Designing a minibinder against an XRE family antidote protein

A binder for this site had to cover greasy side chains while accommodating the charged and polar groups scattered among them, on a surface that was part helix and part loop. The target was the plasmid maintenance system antidote protein, XRE family, from Geovibrionaceae, or possibly one domain of it. Nothing was tested at the bench, and every structure and effect on binding described here is a model's prediction.

Target sequence: MFDRSKITRELSHPGEILKDIYIADTPGLTQQKLAYALGVSFRTINQICNKHRGVTPEVAVRLAKYFNTSPELWLNLQMSYDLQKAERTVDVSNIKPMAV

Starting binder, 94 residues: SKKTYKEKVKEFGEELVDALKALEEEVKDKELKKLVKKWIKEAEELLDSSPKAVKKFKKSIKKGRRKVFDKTDSFDAQQIVAYILAIVLALKDQ

Here is the predicted structure of the unmutated complex.
């Protein structure tokens, strides 16, 4: 079983993976061309690539179709990033577990 | 506080080997298991902190990632894939 508790590094935002792996690996592709191909605004793609916006389920479906991945790949990248950040910043010490 | 490049590469290699072994257990297709086993061997080369091993591993992952990542169908495998991709992006060339 994979042990997430051993992860000490900050995970990459899914926008960095989109920009530095998927766009960069596709010859001639730009953020503008990707936005056009996906049917979304350039601002949406640019803000994701610059880590100002997360990948939503709608965008995940569009990215999956274009790049031939599962939508879950993109959603899991986003979830892993968000969960790690929350675990490092959210204080739960005052929350009492539900009595059963 | 500040780790050298060689120390960082070794740590990435250890994390990658652990994650890739977990992925190998989740992948059922024989051909995909072979690819993951190849990546495990290449990730083990990172333990020697070689910049050449970093480039080789990143190139190898880039070539084969769609076969494994696109076809995994378990939630656990997809989480392991997400973690592997995050490590690869953080793994810098020297």
């Amino acid at each position: 079983m994979f042990d997430r508790s051993k992860i000490t590094r900050e995970l990459s935002h899914p926008g960095e993976i989109l920009k530095d792996i998927y766009i960069a690996d596709t010859p001639g592709l730009t953020q503008q061309k990707l936005a056009y191909a996906l049917g979304v605004s350039f601002r949406t793609i640019n803000q994701i690539c610059n880590k100002h916006r997360g990948v939503t389920p709608e965008v995940a479906v569009r990215l999956a179709k274009y790049f031939n991945t599962s939508p879950e790949l993109w959603l899991n990248l986003q979830m892993s990033y968000d969960l790690q950040k929350a675990e490092r910043t959210v204080d739960v010490s005052n929350i009492k577990p539900m009595a059963v | 506080s500040k780790k050298t490049y060689k120390e960082k590469v070794k740590e990435f290699g250890e994390e990658l080997v652990d994650a890739l072994k977990a992925l190998e257990e989740e992948v059922k297709d024989k051909e995909l298991k072979k690819l993951v086993k190849k990546w495990i061997k290449e990730a083990e080369e990172l333990l020697d902190s070689s910049p050449k091993a970093v480039k080789k591993f990143k190139k190898s992952i880039k070539k084969g990632r769609r076969k494994v990542f696109d076809k995994t169908d378990s939630f656990d495998a997809q989480q392991i894939v997400a973690y592997i991709l995050a490590i690869v992006l953080a793994l810098k060339d020297q």

The binder's first helix lay against the target's loop residues Phe2 and Arg9. Its third helix reached target Ile21, Asp25 and Thr69, and its fourth ran across the middle of the site, meeting Leu11, Leu77 and Met79 among others. Each step edited the best binder so far, called the working design, and was compared with it.

The first step changed tyrosine 83 to phenylalanine and alanine 90 to valine, both in the fourth helix. The tyrosine had rested on target Phe2, Ile7 and Leu11, while the alanine had grazed Arg9. The pair scored below the working design and was dropped. Phenylalanine kept the same partners and valine pressed against Arg9, but binder Lys62 lost touch with target Asp25. Neither edit could be blamed individually.

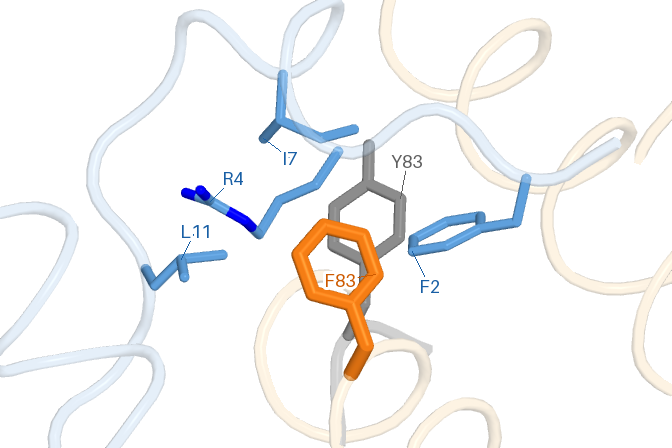
Tyrosine 83 to phenylalanine near target Phe2, Arg4, Ile7 and Leu11, with the old side chain gray, the new one orange and target residues blue. Only one of the repeated predictions is pictured each time, with dashes for its possible hydrogen bonds; the description keeps to bonds found in a majority of the models.

Next came alanine 86 to serine, at a fourth-helix position touching target Leu11. This scored far above the working design and was carried forward. Serine kept the Leu11 contact and added a hydrogen bond to the backbone of target Ser12. Loops often leave backbone groups without partners, and a hydroxyl probably satisfied one here while adding very little bulk.

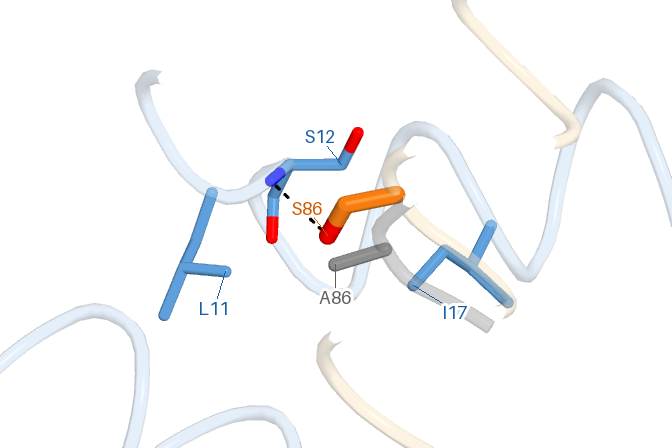
Alanine 86 to serine, with target Leu11, Ser12 and Ile17.

The third step combined alanine 19 to glutamine, in the first helix, with serine 86 to aspartate. The alanine had only brushed target Phe2, and the serine had held Leu11 and the Ser12 backbone. The combination was predicted to be severely damaging. Glutamine reached Phe2, and aspartate added a salt bridge to Arg9 and further bonding to Ser12, although binder Asp70 lost target Tyr22. The cost of partly burying a charge may have outweighed the new bonds, but the glutamine could also have been responsible.

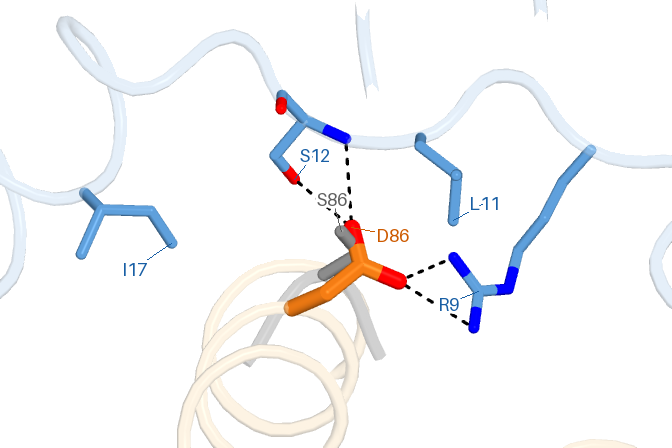
Serine 86 to aspartate, with target Arg9, Leu11, Ser12 and Ile17.

Alanine 19 to threonine was then paired with isoleucine 80 to leucine, in the fourth helix. Both old residues had touched target Phe2, the alanine only faintly. The variant scored below the working design. Leucine still met Phe2, threonine found no lasting partner, and binder Gln78 lost a hydrogen bond to target Ser70. The edits thus appeared to add nothing to offset that loss.

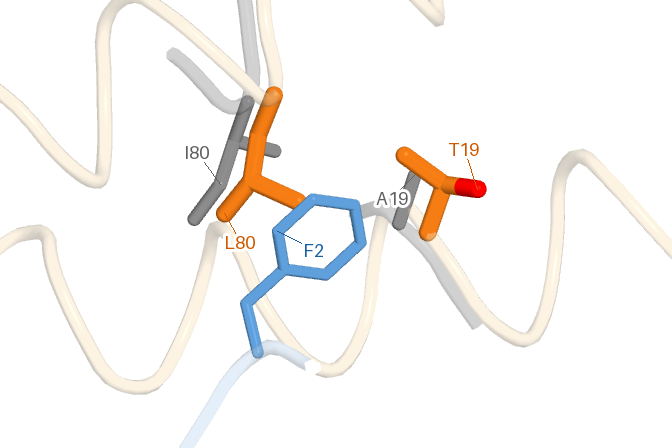
Isoleucine 80 to leucine and alanine 19 to threonine, with target Phe2.

Step five changed glutamine 79 to isoleucine and tyrosine 83 to leucine, a turn apart on the fourth helix. The glutamine had hydrogen-bonded to target Ser80, and the tyrosine had covered Phe2, Ile7 and Leu11. Together they were predicted to be advantageous, and both were kept. Isoleucine lay against target Phe2, Met79 and Ser80, while leucine met Ile7, Arg9 and Leu11. Aliphatic side chains plausibly suited this largely greasy patch, with isoleucine taking over at Phe2, though the credit could not be divided.

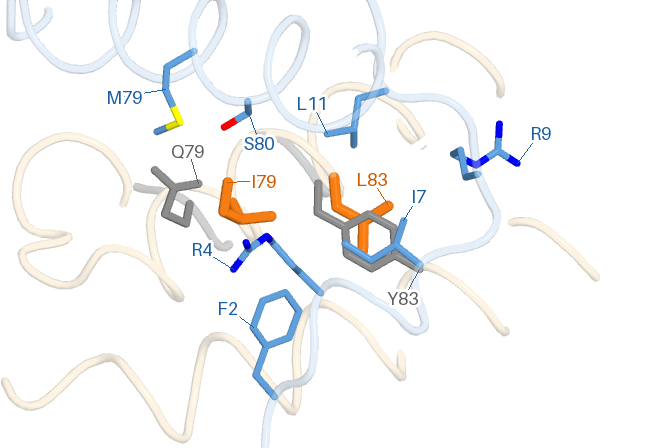
Glutamine 79 to isoleucine and tyrosine 83 to leucine, with target Phe2, Arg4, Ile7, Arg9, Leu11, Met79 and Ser80.

The sixth step made aspartate 70 to asparagine in the third helix and leucine 89 to alanine in the fourth. The aspartate had touched target Thr69 and bonded to the Ser70 backbone, and the leucine had spanned Glu16, Asp20 and Ile21. The result scored above the working design and replaced it. Asparagine bonded to the backbone of both Asn68 and Ser70 in the target. Alanine retained only Ile21, which binder Leu85 now touched too. An amide can donate hydrogen bonds where a carboxylate cannot, which may have suited this loop, but this step did not separate the edits.

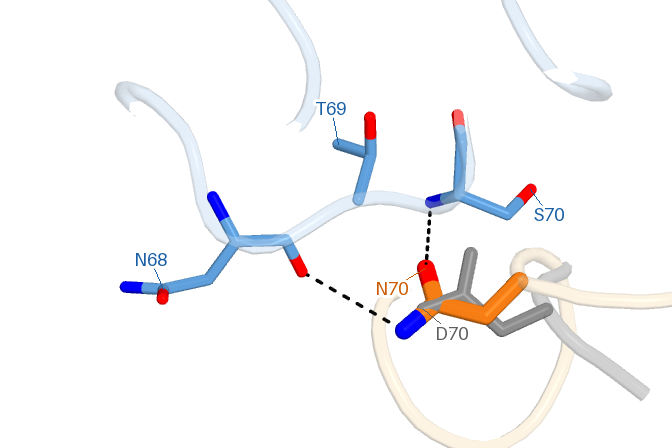
Aspartate 70 to asparagine, with target Asn68, Thr69 and Ser70.

Arginine 65 to leucine altered a third-helix residue that had leaned on target Tyr22 and formed a salt bridge with Asp25. It scored far below the working design. Leucine scarcely reached Ile21, the binder shifted, and its Lys62 also let go of Asp25. The long, positive side chain had probably anchored this edge in a way a hydrocarbon could not.

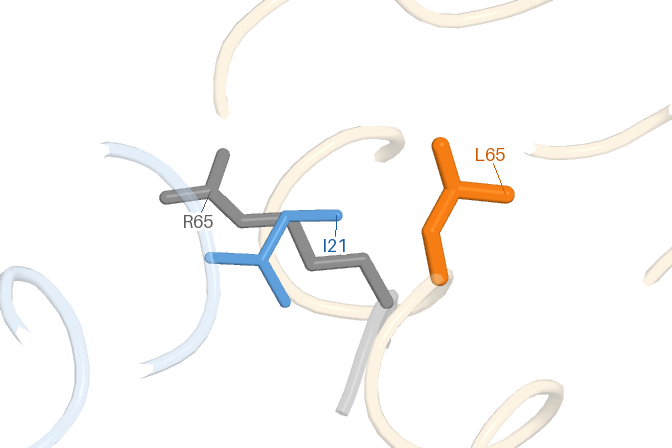
Arginine 65 to leucine near target Ile21, with the old binder laid onto the new pose.

Step eight was alanine 82 to glutamate, where the fourth helix had made light contact with target Leu11, Leu77 and Ser80. The edit was predicted to be strongly damaging. Glutamate met Leu77 and hydrogen-bonded to Ser80, but the binder moved, separating its Lys62 from target Asp25 and its Arg65 from Tyr22. This hydrophobic spot seemed to have little room for a long, charged group.

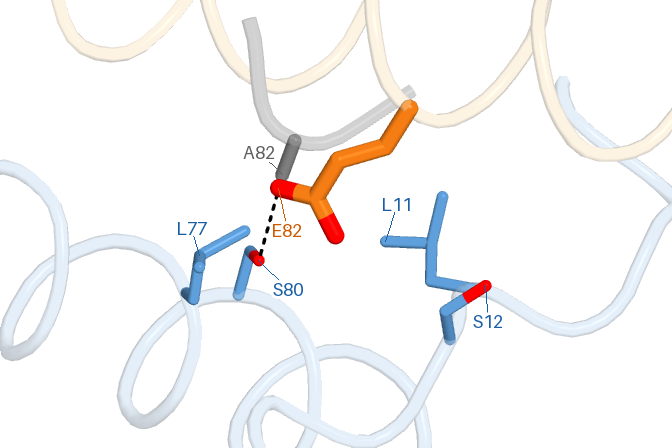
Alanine 82 to glutamate, with target Leu11, Ser12, Leu77 and Ser80.

Arginine 66 to lysine, in the third helix, was tried with phenylalanine 75 to lysine, in the fourth. The arginine had touched target Asn68, and the ring had lain against target Arg4, Met79 and Leu83. This variant scored below the working design. Neither lysine held a steady contact, so losing the aromatic packing, the Asn68 contact or both was the likely cost.

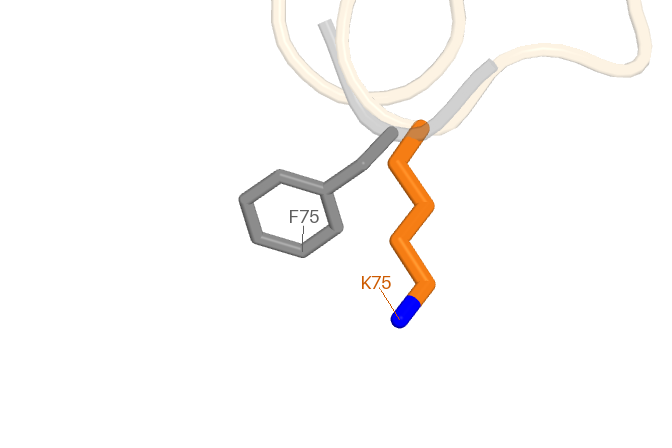
Phenylalanine 75 to lysine, with the old binder laid onto the new pose and no target residue near enough to draw.

The tenth step joined arginine 65 to isoleucine with phenylalanine 75 to arginine. The old residues had engaged target Tyr22 and Asp25, and target Arg4, Met79 and Leu83, respectively. A large drop put the pair below the working design. Neither replacement settled against the target, and binder Asn70 lost its bond to the target's Ser70 backbone. The result fitted the earlier losses at both positions without showing which mattered more.

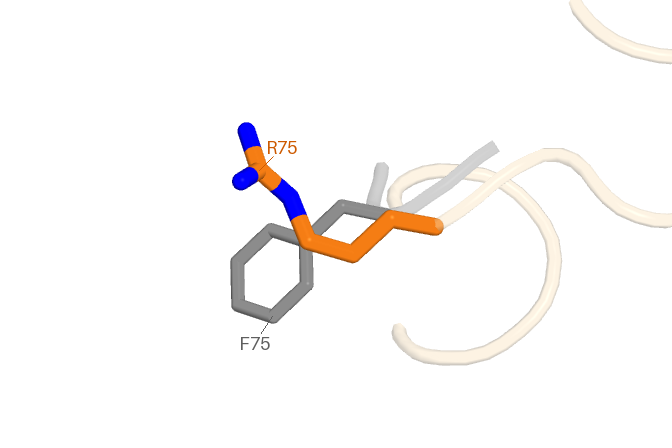
Phenylalanine 75 to arginine, with the old binder laid onto the new pose and no target residue within drawing range.

Phenylalanine 75 to valine came next, with serine 86 to threonine. The ring had covered target Arg4, Met79 and Leu83, and the serine had nestled against Leu11 and Ser12. The prediction was for heavy damage. Valine touched target Asn76 instead, while threonine kept the Ser12 backbone bond but exchanged Leu11 for Arg9, and the binder shifted. Valine may have been too short to replace the ring, or threonine's extra methyl too bulky.

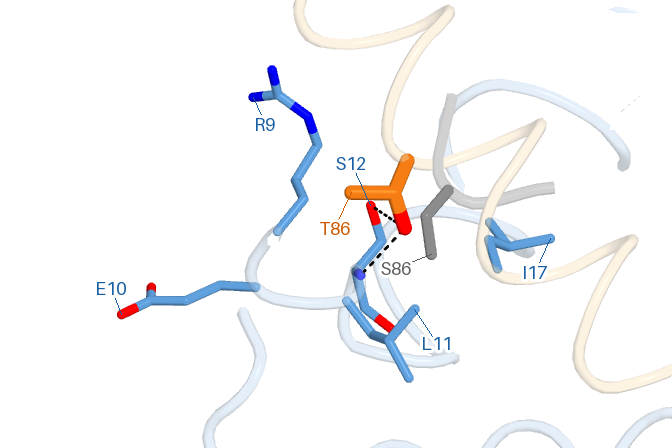
Serine 86 to threonine, with target Arg9, Glu10, Leu11, Ser12 and Ile17.

Step twelve changed aspartate 76 to tyrosine, at a fourth-helix position touching target Phe2. It scored far below the working design. The model could not place the binder reliably, so no new contacts could be read to explain the loss. Setting an aromatic residue near the target's ring had brought no predicted benefit.

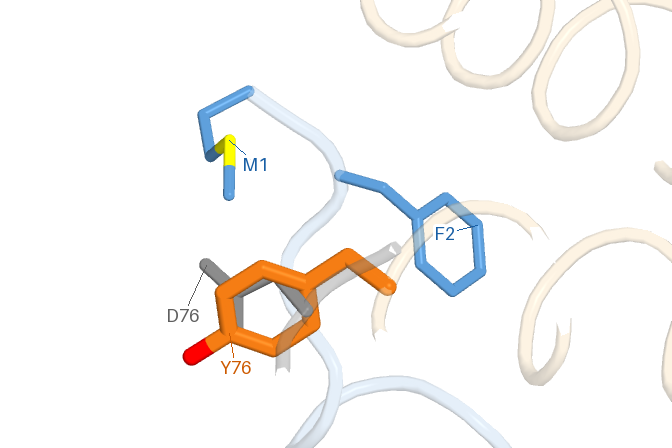
Aspartate 76 to tyrosine, with target Met1 and Phe2.

Phenylalanine 69 to valine, in the third helix, was combined with serine 86 to glutamine. The phenylalanine had skimmed target Leu73, and the serine had bonded to the Ser12 backbone beside Leu11. The pair was predicted to be highly damaging. Valine met target Thr69 and glutamine extended to Ile17 and Leu77, but the binder moved and its Asn70 left Thr69. The longer side chain may have forced that movement, or removing the ring may have loosened the binder's own packing.

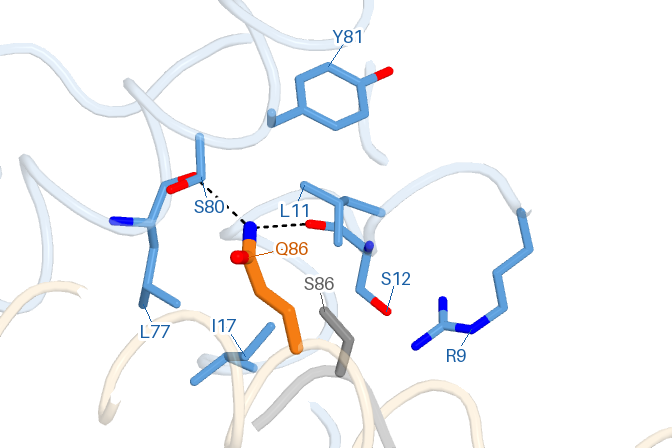
Serine 86 to glutamine, with target Arg9, Leu11, Ser12, Ile17, Leu77, Ser80 and Tyr81.

Valine 81 to isoleucine added a single carbon to a fourth-helix residue that had only just reached target Leu73. The variant fell far below the working design. Isoleucine had no stable target contact, and the binder shifted, pulling its Lys62 off target Asp25. The contacts offered no direct explanation, though disturbed packing within the binder was possible.

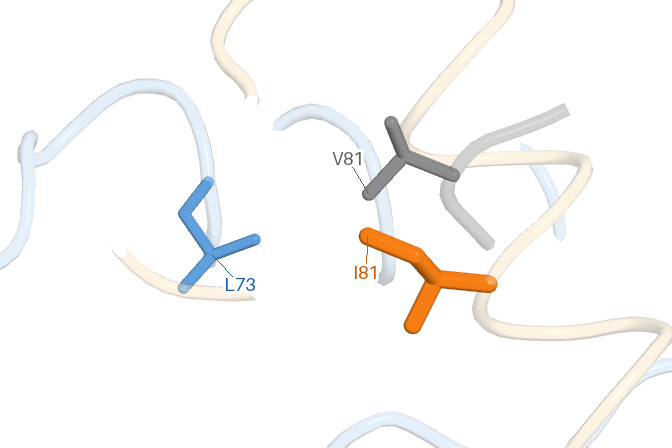
Valine 81 to isoleucine, with target Leu73.

In step fifteen, aspartate 76 to leucine and isoleucine 80 to tyrosine replaced residues that had both touched target Phe2. They scored far below the working design. Leucine stayed on Phe2, tyrosine found no steady partner, and binder Asn70 lost its bonds to the target's Asn68 and Ser70 backbone. Extra bulk near Phe2 may have unsettled the interface, though either edit could have done so.

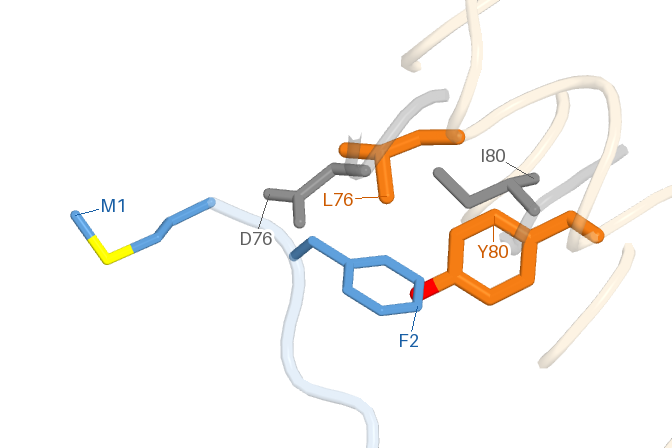
Aspartate 76 to leucine and isoleucine 80 to tyrosine, with target Met1 and Phe2.

Glutamate 15 to arginine, in the first helix, was made alongside leucine 83 to methionine. The glutamate had formed a salt bridge with target Arg9, and the leucine had met Ile7, Arg9 and Leu11. The predicted effect was very damaging. No trustworthy binding arrangement emerged. Repulsion between the new arginine and target Arg9 was a reasonable guess, but methionine's part remained unknown.

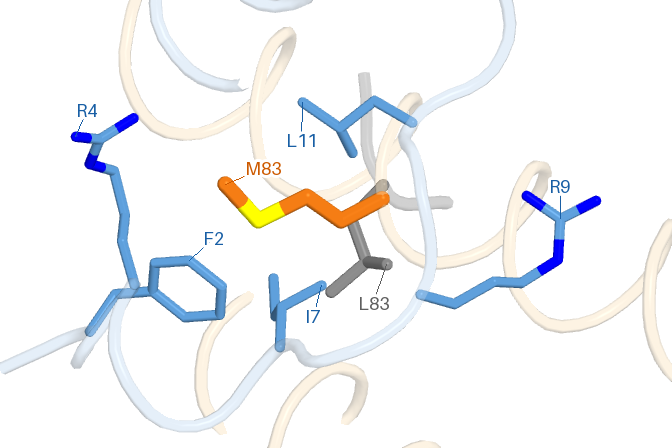
Leucine 83 to methionine, with target Phe2, Arg4, Ile7, Arg9 and Leu11.

Step seventeen was lysine 62 to phenylalanine, in the third helix, where the lysine had touched target Asp25 and bonded to its backbone. This scored below the working design. The ring still lay against Asp25 but could offer neither that hydrogen bond nor a positive charge, which probably explained the decline.

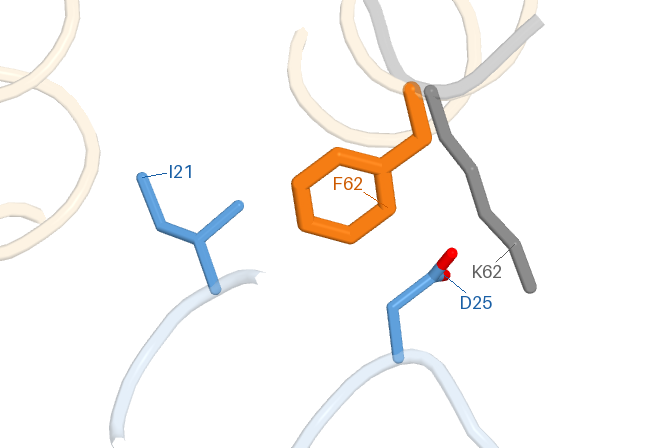
Lysine 62 to phenylalanine, with target Ile21 and Asp25.

Glutamate 31 to lysine, in the second helix, was paired with alanine 89 to leucine. The glutamate had had no regular target partner, and the alanine had touched Ile21. The edits were predicted to be tolerated, scoring about level with the working design, and were not kept. Lysine stayed clear of the target, while leucine regained Glu16 and Asp20 and binder Leu85 lost Ile21. Unless the edits cancelled, size at position 89 mattered little, hinting that asparagine had supplied the gain in step six.

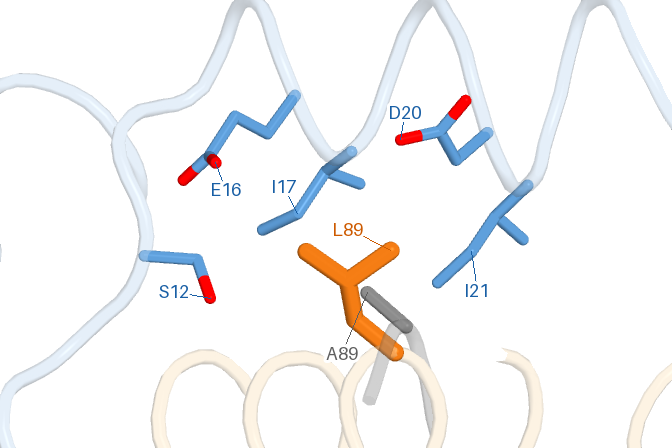
Alanine 89 to leucine, with target Ser12, Glu16, Ile17, Asp20 and Ile21.

The best design overall was therefore the one from step six. It carried aspartate 70 to asparagine, glutamine 79 to isoleucine, tyrosine 83 to leucine, alanine 86 to serine and leucine 89 to alanine. It scored far above the starting binder, and its interface was predicted with confidence.

Final sequence: SKKTYKEKVKEFGEELVDALKALEEEVKDKELKKLVKKWIKEAEELLDSSPKAVKKFKKSIKKGRRKVFNKTDSFDAQIIVALILSIVAALKDQ

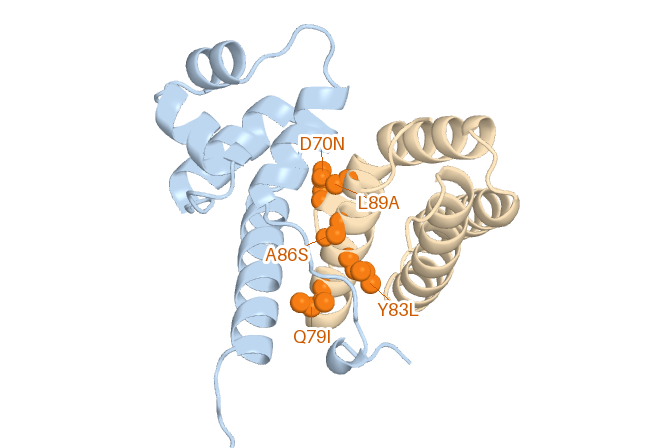
The final complex, with the target pale blue, the binder pale orange and side chains that differ from the start as orange spheres.

The predictions favored a hydrophobic fourth helix with small polar groups placed against the target's loop backbone. The clearest gain was serine at binder position 86, bonding to target Ser12, while asparagine at 70 matched the target's Asn68 to Ser70 loop. Binder Ile79, Ile80 and Leu83 covered the patch around target Phe2, Ile7 and Leu11, and binder Phe75 lay on target Met79 and Leu83. At the edges, the model preferred binder Arg65 and Lys62 facing target Asp25, and the final design kept its Glu15 opposite target Arg9. Position 89 appeared to accept either alanine or leucine.

The predictions argued against hydrophobic replacements at binder positions 62 and 65, glutamate at 82, isoleucine at 81 and tyrosine at 76. Replacing the ring at 75 or enlarging serine 86 also fared poorly, though only in paired edits. Added contacts were of little predicted value when they came with a shift that loosened the binder's hold on target Asp25.